Scientist: The target is the lysozyme inhibitor LprI-like N-terminal domain-containing protein from Paraburkholderia.

Target sequence: MLANCDANQMSLNFCAWRDRVVAEQKLQDVVEDKSAKFPSCKARLEKKIAGWKKRRDASCKKSAEVKYGGGSILPMEIAACQTAETDHMTKVVGSIRRCD

Starting minibinder: SPEQIGKELVEGFGSYELATAFAYANSKIQFEAAKERGSFTEQEKQDILFYGEVAQIVADEGELESAEEVRKLRAEVAAELAKHD

This is the structural model for those sequences.
């Protein structure tokens, strides 16, 4: 069963991807909360998140490829990097007090 | 088997879309890295092909629009691997 994260590389990859899905939901929740509290920020925040996501994906792919080169560990490391970056952005968005 | 793994992924993620995205990404990421390097290990070839097949099975079962993108990746993989025979 894939839910046993330590069983094999496929299970490790599944769990890392699942963790990213969870992290992305947390970010979306905070973005929605800030958009509700500061409606004039909504469009700017959405644009900021879209641009950041593209940069996250490129950066995490490059970083993992430099560190590992390839193989079945690569998808797991990309997902883990994306999770960490997403958790960081969640904190950044959570700290917003005005639209500047 | 690819069919069994596809079933487990759908159960684990709760959606055909997420399961397809997972398998597709695992195939594409390894493929692109090996192609950029200019060489494929036997394990990489097996993983790339296996995950591509899983993605196709799941996308087809879910009748997803992404099934076309999966077919496109699999064709690209086959053409590239043929160069190394």
């Amino acid at each position: 069963m894939l839910a046993n994260c330590d069983a094999n590389q496929m299970s490790l990859n599944f769990c890392a991807w699942r963790d990213r899905v969870v992290a992305e939901q947390k970010l979306q929740d905070v973005v929605e909360d800030k958009s509700a509290k500061f409606p004039s920020c909504k469009a700017r925040l959405e644009k900021k998140i879209a641009g950041w996501k593209k940069r996250r994906d490129a950066s995490c792919k490059k970083s993992a490829e430099v560190k590992y080169g390839g193989g079945s560990i690569l998808p797991m490391e990309i997902a883990a990097c994306q999770t960490a970056e997403t958790d960081h952005m969640t904190k950044v968005v959570g700290s917003i007090r005005r639209c500047d | 088997s690819p069919e069994q793994i596809g079933k487990e992924l759908v159960e684990g993620f709760g959606s055909y879309e997420l399961a397809t995205a997972f398998a597709y990404a695992n195939s594409k990421i390894q493929f692109e890295a090996a192609k950029e390097r200019g060489s494929f290990t036997e394990q990489e070839k097996q993983d790339i092909l296996f995950y591509g097949e899983v993605a196709q099975i799941v996308a087809d079962e879910g009748e997803l629009e992404s099934a076309e993108e999966v077919r496109k990746l699999r064709a690209e993989v086959a053409a590239e691997l043929a160069k190394h025979d």

Colleague: All structures and outcomes here come from computational prediction, not from measurement.

Scientist: What does the binder mutation p.Asn26Gln, in helix 2, do?

Colleague: Predicted binding is improved, and this mutant becomes the incumbent, the design that mutations are made on and compared with. Both side chains hydrogen-bond to target Asn13 and rest against target Pro75. Glutamine's extra methylene may let the amide reach its partner more comfortably.

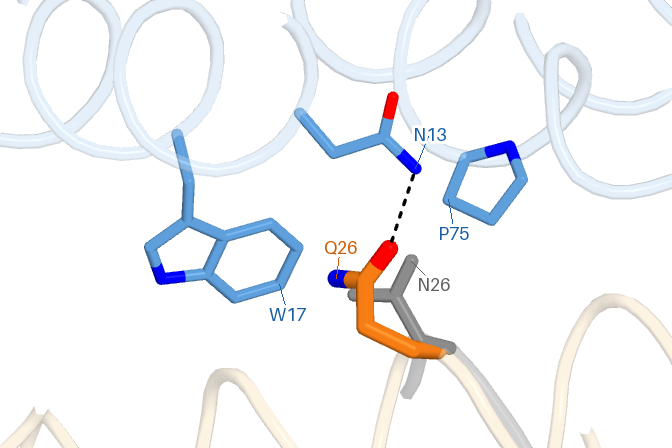
Binder p.Asn26Gln, with the old side chain gray, the new one orange, and target Asn13, Trp17 and Pro75 blue. Dashes in these pictures mark polar contacts in a single prediction; the text counts only contacts that most of the models share.

Scientist: And p.Tyr51Leu, in helix 3?

Colleague: It is computed to be unfavorable. Tyrosine lies against target Met10, whereas leucine only grazes it. Methionine pairs well with aromatic rings, and the smaller leucine probably covers it less fully.

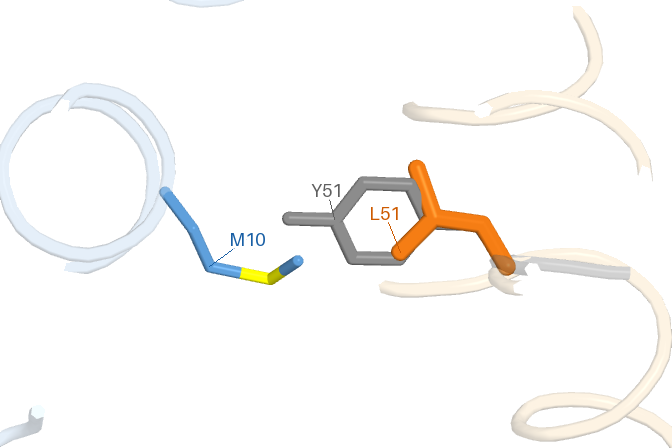
Binder p.Tyr51Leu with target Met10.

Scientist: What about p.Glu8Phe, in helix 1?

Colleague: This mutant is expected to be a weaker binder. Phenylalanine keeps glutamate's contact with target Leu2 and adds target Met10, so the contacts don't explain the decline.

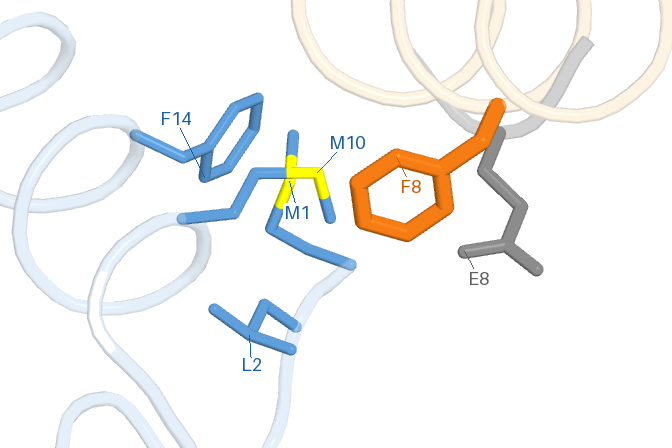
Binder p.Glu8Phe with target Met1, Leu2, Met10 and Phe14.

Scientist: How does p.Ala33Ser fare in helix 2?

Colleague: Predicted binding is essentially unchanged, so the incumbent stays. Alanine skims target Glu65, Gly69, Gly70 and Leu74. Serine hydrogen-bonds to the backbone of that Gly69, but binder Glu32 loses its salt bridge to target Lys61, perhaps offsetting the gain.

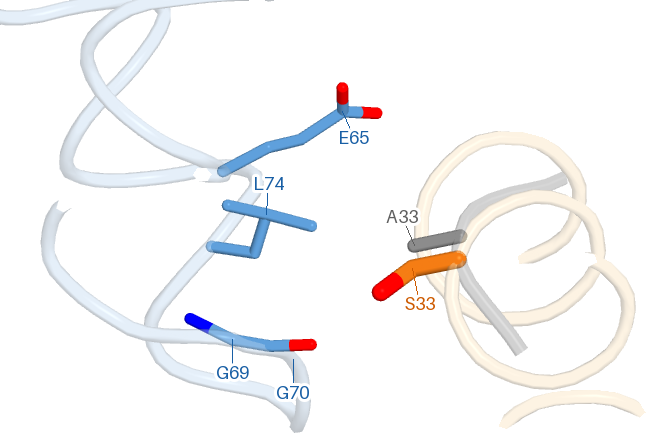
Binder p.Ala33Ser with target Glu65, Gly69, Gly70 and Leu74.

Scientist: What happens with p.Gln26Met?

Colleague: Predicted binding is greatly reduced, and the binder can't be placed reliably on the target. Methionine is about as long as glutamine but lacks the amide that bonds to target Asn13, suggesting that length alone is insufficient.

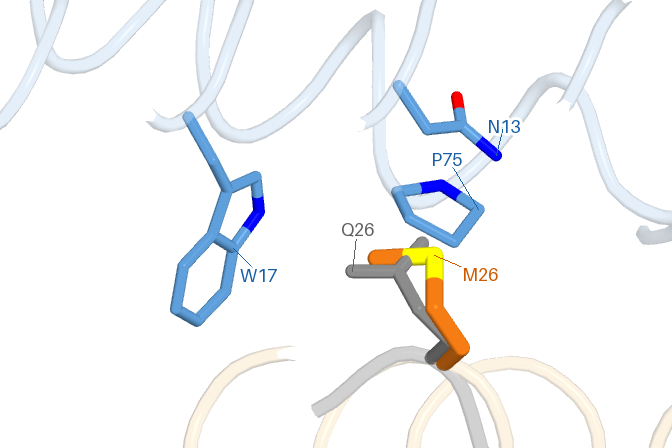
Binder p.Gln26Met with target Asn13, Trp17 and Pro75.

Scientist: And p.Glu44Ser, in helix 3?

Colleague: That is computed to be roughly neutral and isn't kept. Glutamate hydrogen-bonds to the backbone of target Gly71, while serine finds no lasting partner. The salt bridge from binder Glu32 to target Lys61 also goes, so neither interaction seems essential.

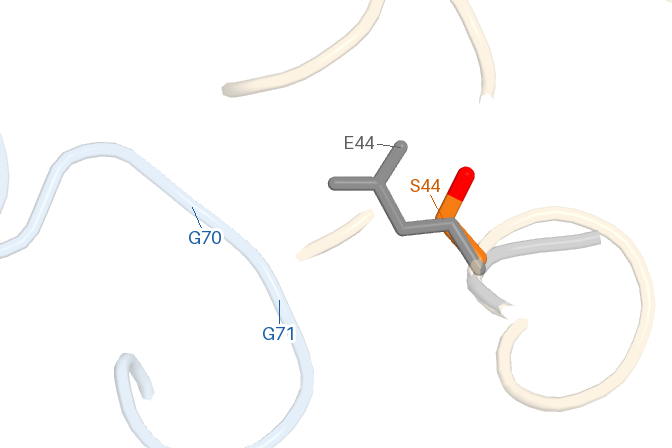
Binder p.Glu44Ser with target Gly70 and Gly71.

Scientist: What does p.Gln26Ser do?

Colleague: It is computed to be strongly unfavorable, leaving the binding arrangement uncertain. Serine can form hydrogen bonds, but it is probably too short to replace glutamine against target Asn13 and Pro75.

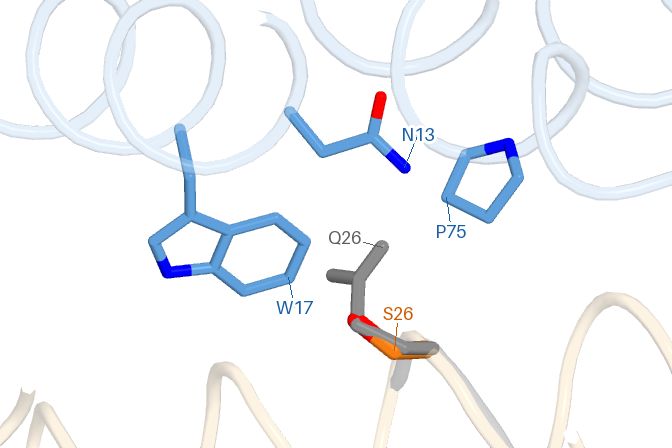
Binder p.Gln26Ser, laid onto the incumbent's pose, with target Asn13, Trp17 and Pro75.

Scientist: How about p.Leu18Tyr, in helix 2?

Colleague: Predicted binding is reduced. Either residue makes only glancing contact with target Val21, so the larger ring gains nothing visible, and the cause of the loss is unclear.

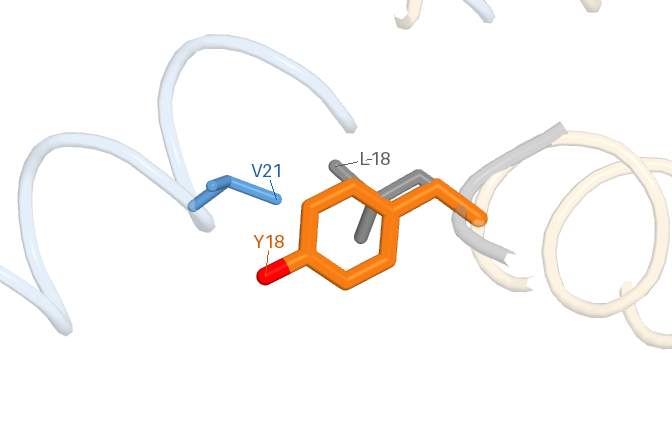
Binder p.Leu18Tyr with target Val21.

Scientist: And p.Tyr51Ser?

Colleague: A weaker binder is expected. Serine hardly reaches target Met10, where tyrosine sits snugly. Binder Ile5 also leaves that methionine as binder Phe22 picks it up, and binder Glu44 loses its hydrogen bond to target Gly71. Removing the ring seems to disturb the surrounding packing.

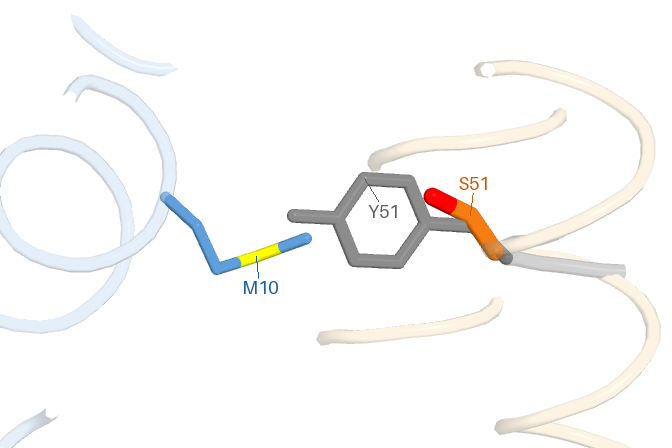
Binder p.Tyr51Ser with target Met10.

Scientist: What comes of p.Asp47Gly, in helix 3?

Colleague: Predicted binding is about the same, and the incumbent remains. Aspartate just brushes target Ser72, and glycine makes no consistent contact, while binder Glu8 gains one with target Met1. The aspartate apparently contributes little.

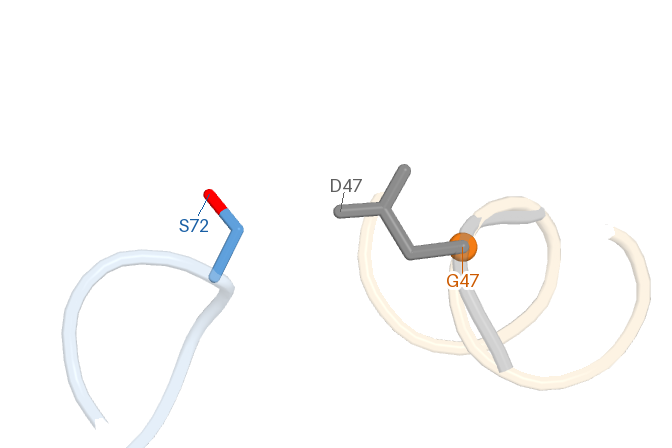
Binder p.Asp47Gly with target Ser72.

Scientist: What about p.Gln30Thr, in helix 2?

Colleague: The mutant is expected to be a much weaker binder, with no dependable modelled complex. Glutamine lies against target Gly71, Ser72 and Pro75 and hydrogen-bonds to that serine's backbone. Threonine may be too small to fill this spot, where a target loop meets a helix.

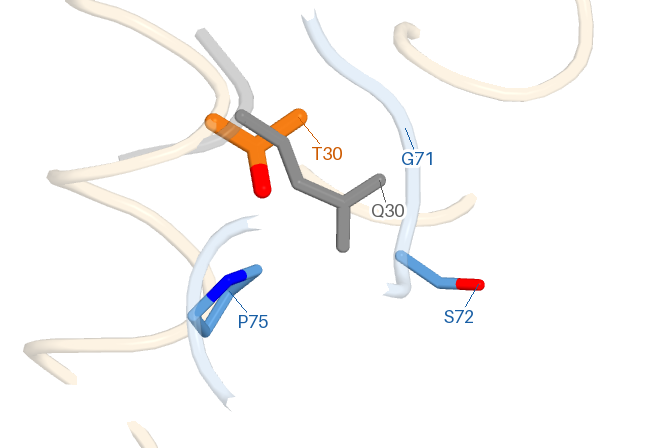
Binder p.Gln30Thr with target Gly71, Ser72 and Pro75.

Scientist: And p.Gln30Ile?

Colleague: It is computed to be favorable and joins p.Asn26Gln in the incumbent. Isoleucine meets the same target residues without the hydrogen bond. Elsewhere, binder Glu8 gains packing with target Met1 and binder Glu44 with target Gly71, while binder Glu32 loses its salt bridge. Isoleucine branches like threonine but is larger and nonpolar, so it plausibly covers the target's proline ring and loop better.

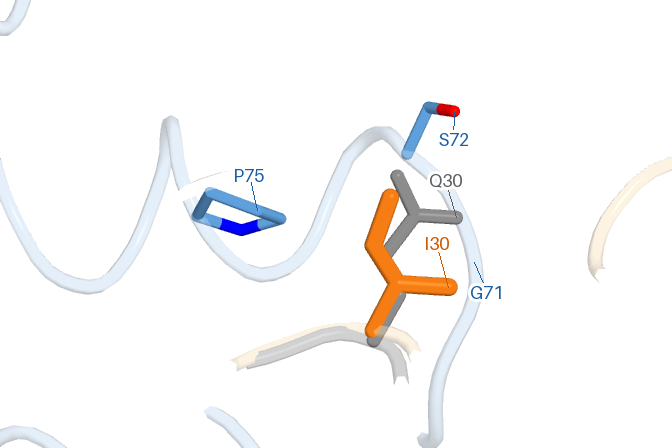
Binder p.Gln30Ile with target Gly71, Ser72 and Pro75.

Scientist: How does p.Glu8Tyr compare with that incumbent?

Colleague: Predicted binding is reduced, although both residues contact target Met1 and Leu2. Both aromatic replacements here fall short, hinting that glutamate's charge or flexibility matters in a way the contacts don't show.

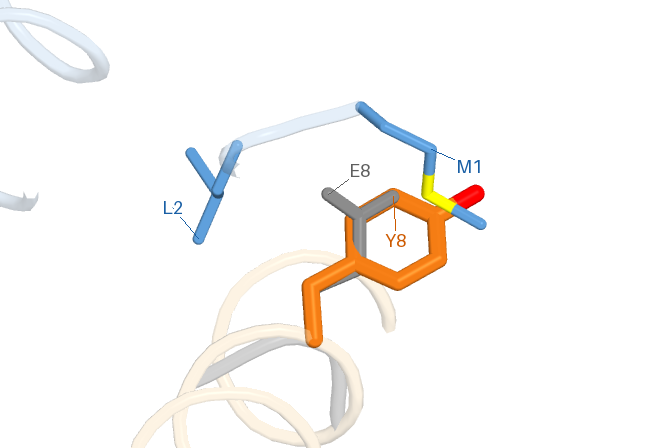
Binder p.Glu8Tyr with target Met1 and Leu2.

Scientist: What does p.Phe22Asn do in helix 2?

Colleague: It is computed to be highly unfavorable. Phenylalanine nestles against target Asn13, Phe14 and Trp17, while asparagine retains only the aromatic partners. Helix 1 contacts shift too: binder Glu8 and Leu9 leave target Leu2, binder Ile5 and Leu9 replace Glu8 at target Met1, and binder Phe13 reaches target Val21. A small polar amide is probably a poor anchor for this aromatic patch.

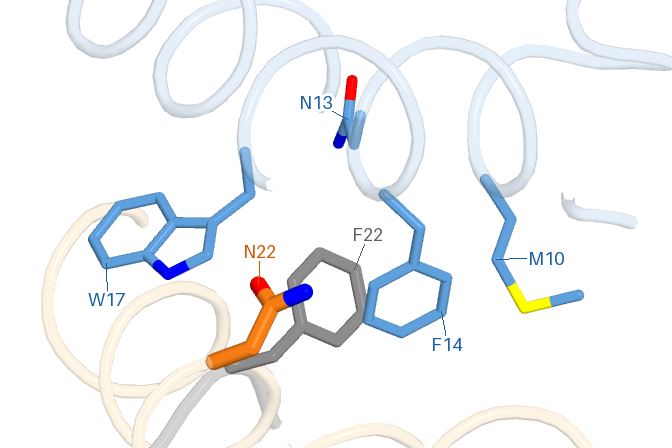
Binder p.Phe22Asn with target Met10, Asn13, Phe14 and Trp17.

Scientist: And p.Phe50Asp, in helix 3?

Colleague: Predicted binding is effectively unchanged, so phenylalanine stays. Its ring contacts target Met10, whereas aspartate has no stable target partner. That contact appears dispensable, perhaps because binder Ile5 and Tyr51 also cover the methionine.

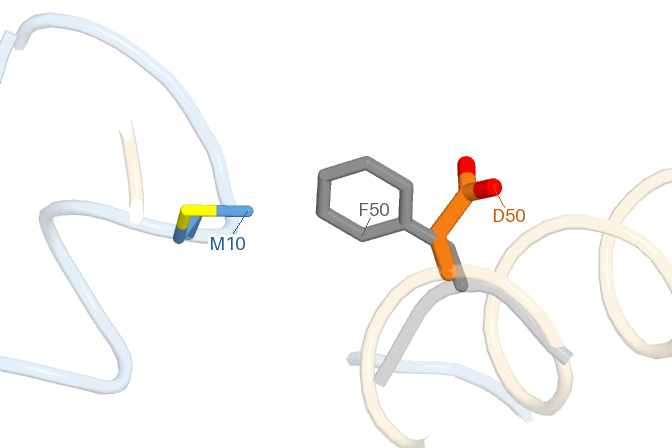
Binder p.Phe50Asp with target Met10.

Scientist: What about p.Tyr51Phe?

Colleague: A far weaker binder is expected. Both rings sit against target Met10, and binder Glu32 even regains its salt bridge to target Lys61. The result points to a role for tyrosine's hydroxyl, but the contacts don't reveal it, or why phenylalanine costs so much.

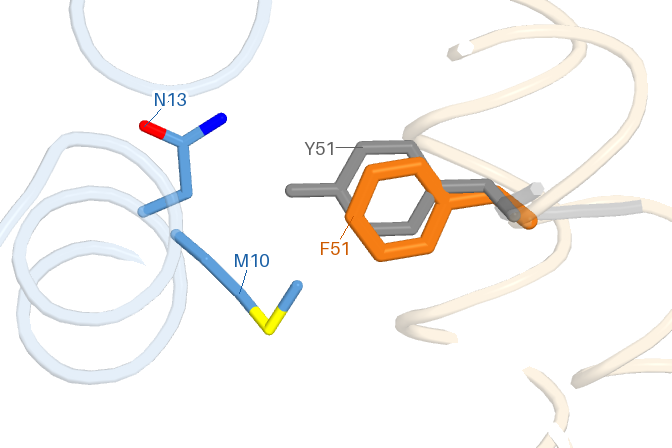
Binder p.Tyr51Phe with target Met10 and Asn13.

Scientist: How does p.Gln26Ile fare?

Colleague: Predicted binding is sharply reduced, and no trustworthy placement emerges. Isoleucine's side chain cannot hydrogen-bond to target Asn13. Taken with methionine and serine, this suggests that the position needs an amide.

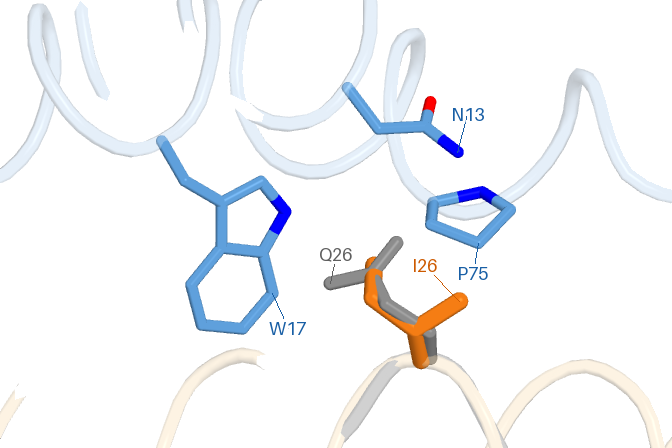
Binder p.Gln26Ile with target Asn13, Trp17 and Pro75.

Scientist: And p.Ala21Glu, in helix 2?

Colleague: This mutant is expected to be a stronger binder and becomes the incumbent. Alanine has no persistent target contact, glutamate only grazes target Trp17, and binder Glu8 loses contact with target Met1. These changes don't explain the gain, though an effect on surface charge is possible.

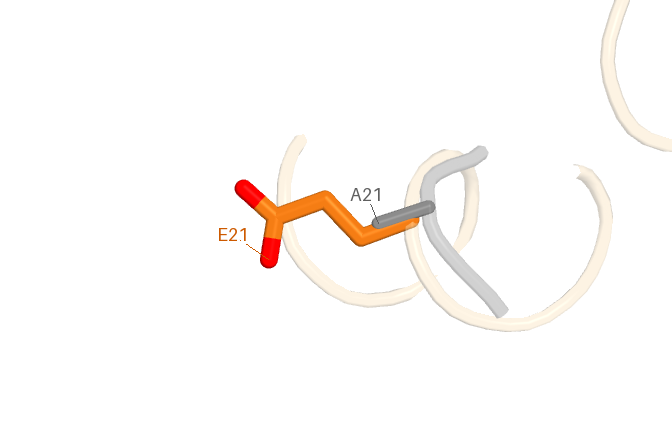
Binder p.Ala21Glu, with no target residue close enough to be drawn.

Scientist: What happens with p.Ile30Gln?

Colleague: The reversion is computed to be unfavorable. Glutamine keeps the contacts with target Gly71, Ser72 and Pro75 and restores the backbone hydrogen bond, but binder Leu9 loses target Phe14 and binder Phe50 loses target Met10. Nonpolar packing again seems worth more here than that bond.

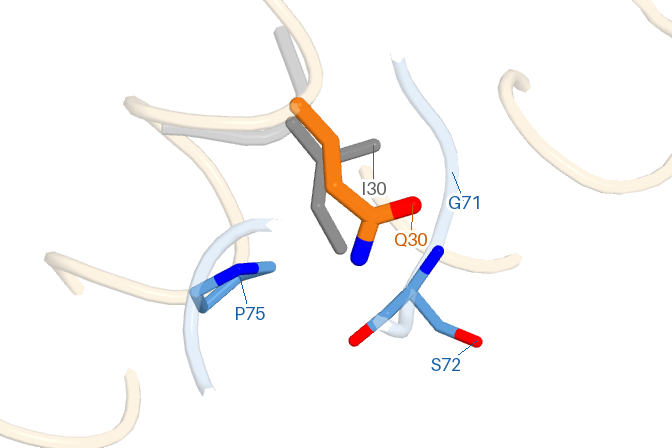
Binder p.Ile30Gln with target Gly71, Ser72 and Pro75.

Scientist: Which design is best overall?

Colleague: The one carrying p.Ala21Glu, p.Asn26Gln and p.Gln30Ile. Its predicted binding is greatly improved over the start, and its interface is modelled with confidence.

Final sequence: SPEQIGKELVEGFGSYELATEFAYAQSKIIFEAAKERGSFTEQEKQDILFYGEVAQIVADEGELESAEEVRKLRAEVAAELAKHD

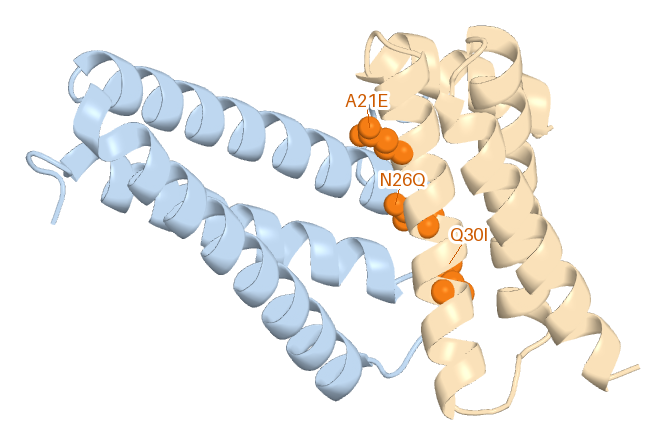
The whole final complex, with the target pale blue, the binder pale orange and the side chains that differ from the start as orange spheres.

Scientist: So what does this target want from a binder?

Colleague: The predictions favor an interface built on binder helix 2: a large ring, Phe22, against target Phe14 and Trp17; an amide, preferably Gln26, bonding to target Asn13; and nonpolar Ile30 against target Gly71, Ser72 and Pro75. They also favor tyrosine specifically at binder position 51, beside target Met10, and, for less clear reasons, binder Glu8, Leu18 and Glu21. Binder Ile5, Leu9, Phe13, Ala25 and Ile29 add nonpolar contacts, though no mutant tests them.

They disfavor losing the amide at binder position 26, asparagine at 22, threonine at 30, and leucine, serine or even phenylalanine at 51, as well as the aromatics tried at 8 and 18. Binder positions 33, 44, 47 and 50 each tolerate the mutation tried, so gaining or losing a contact is by itself a poor guide to predicted binding.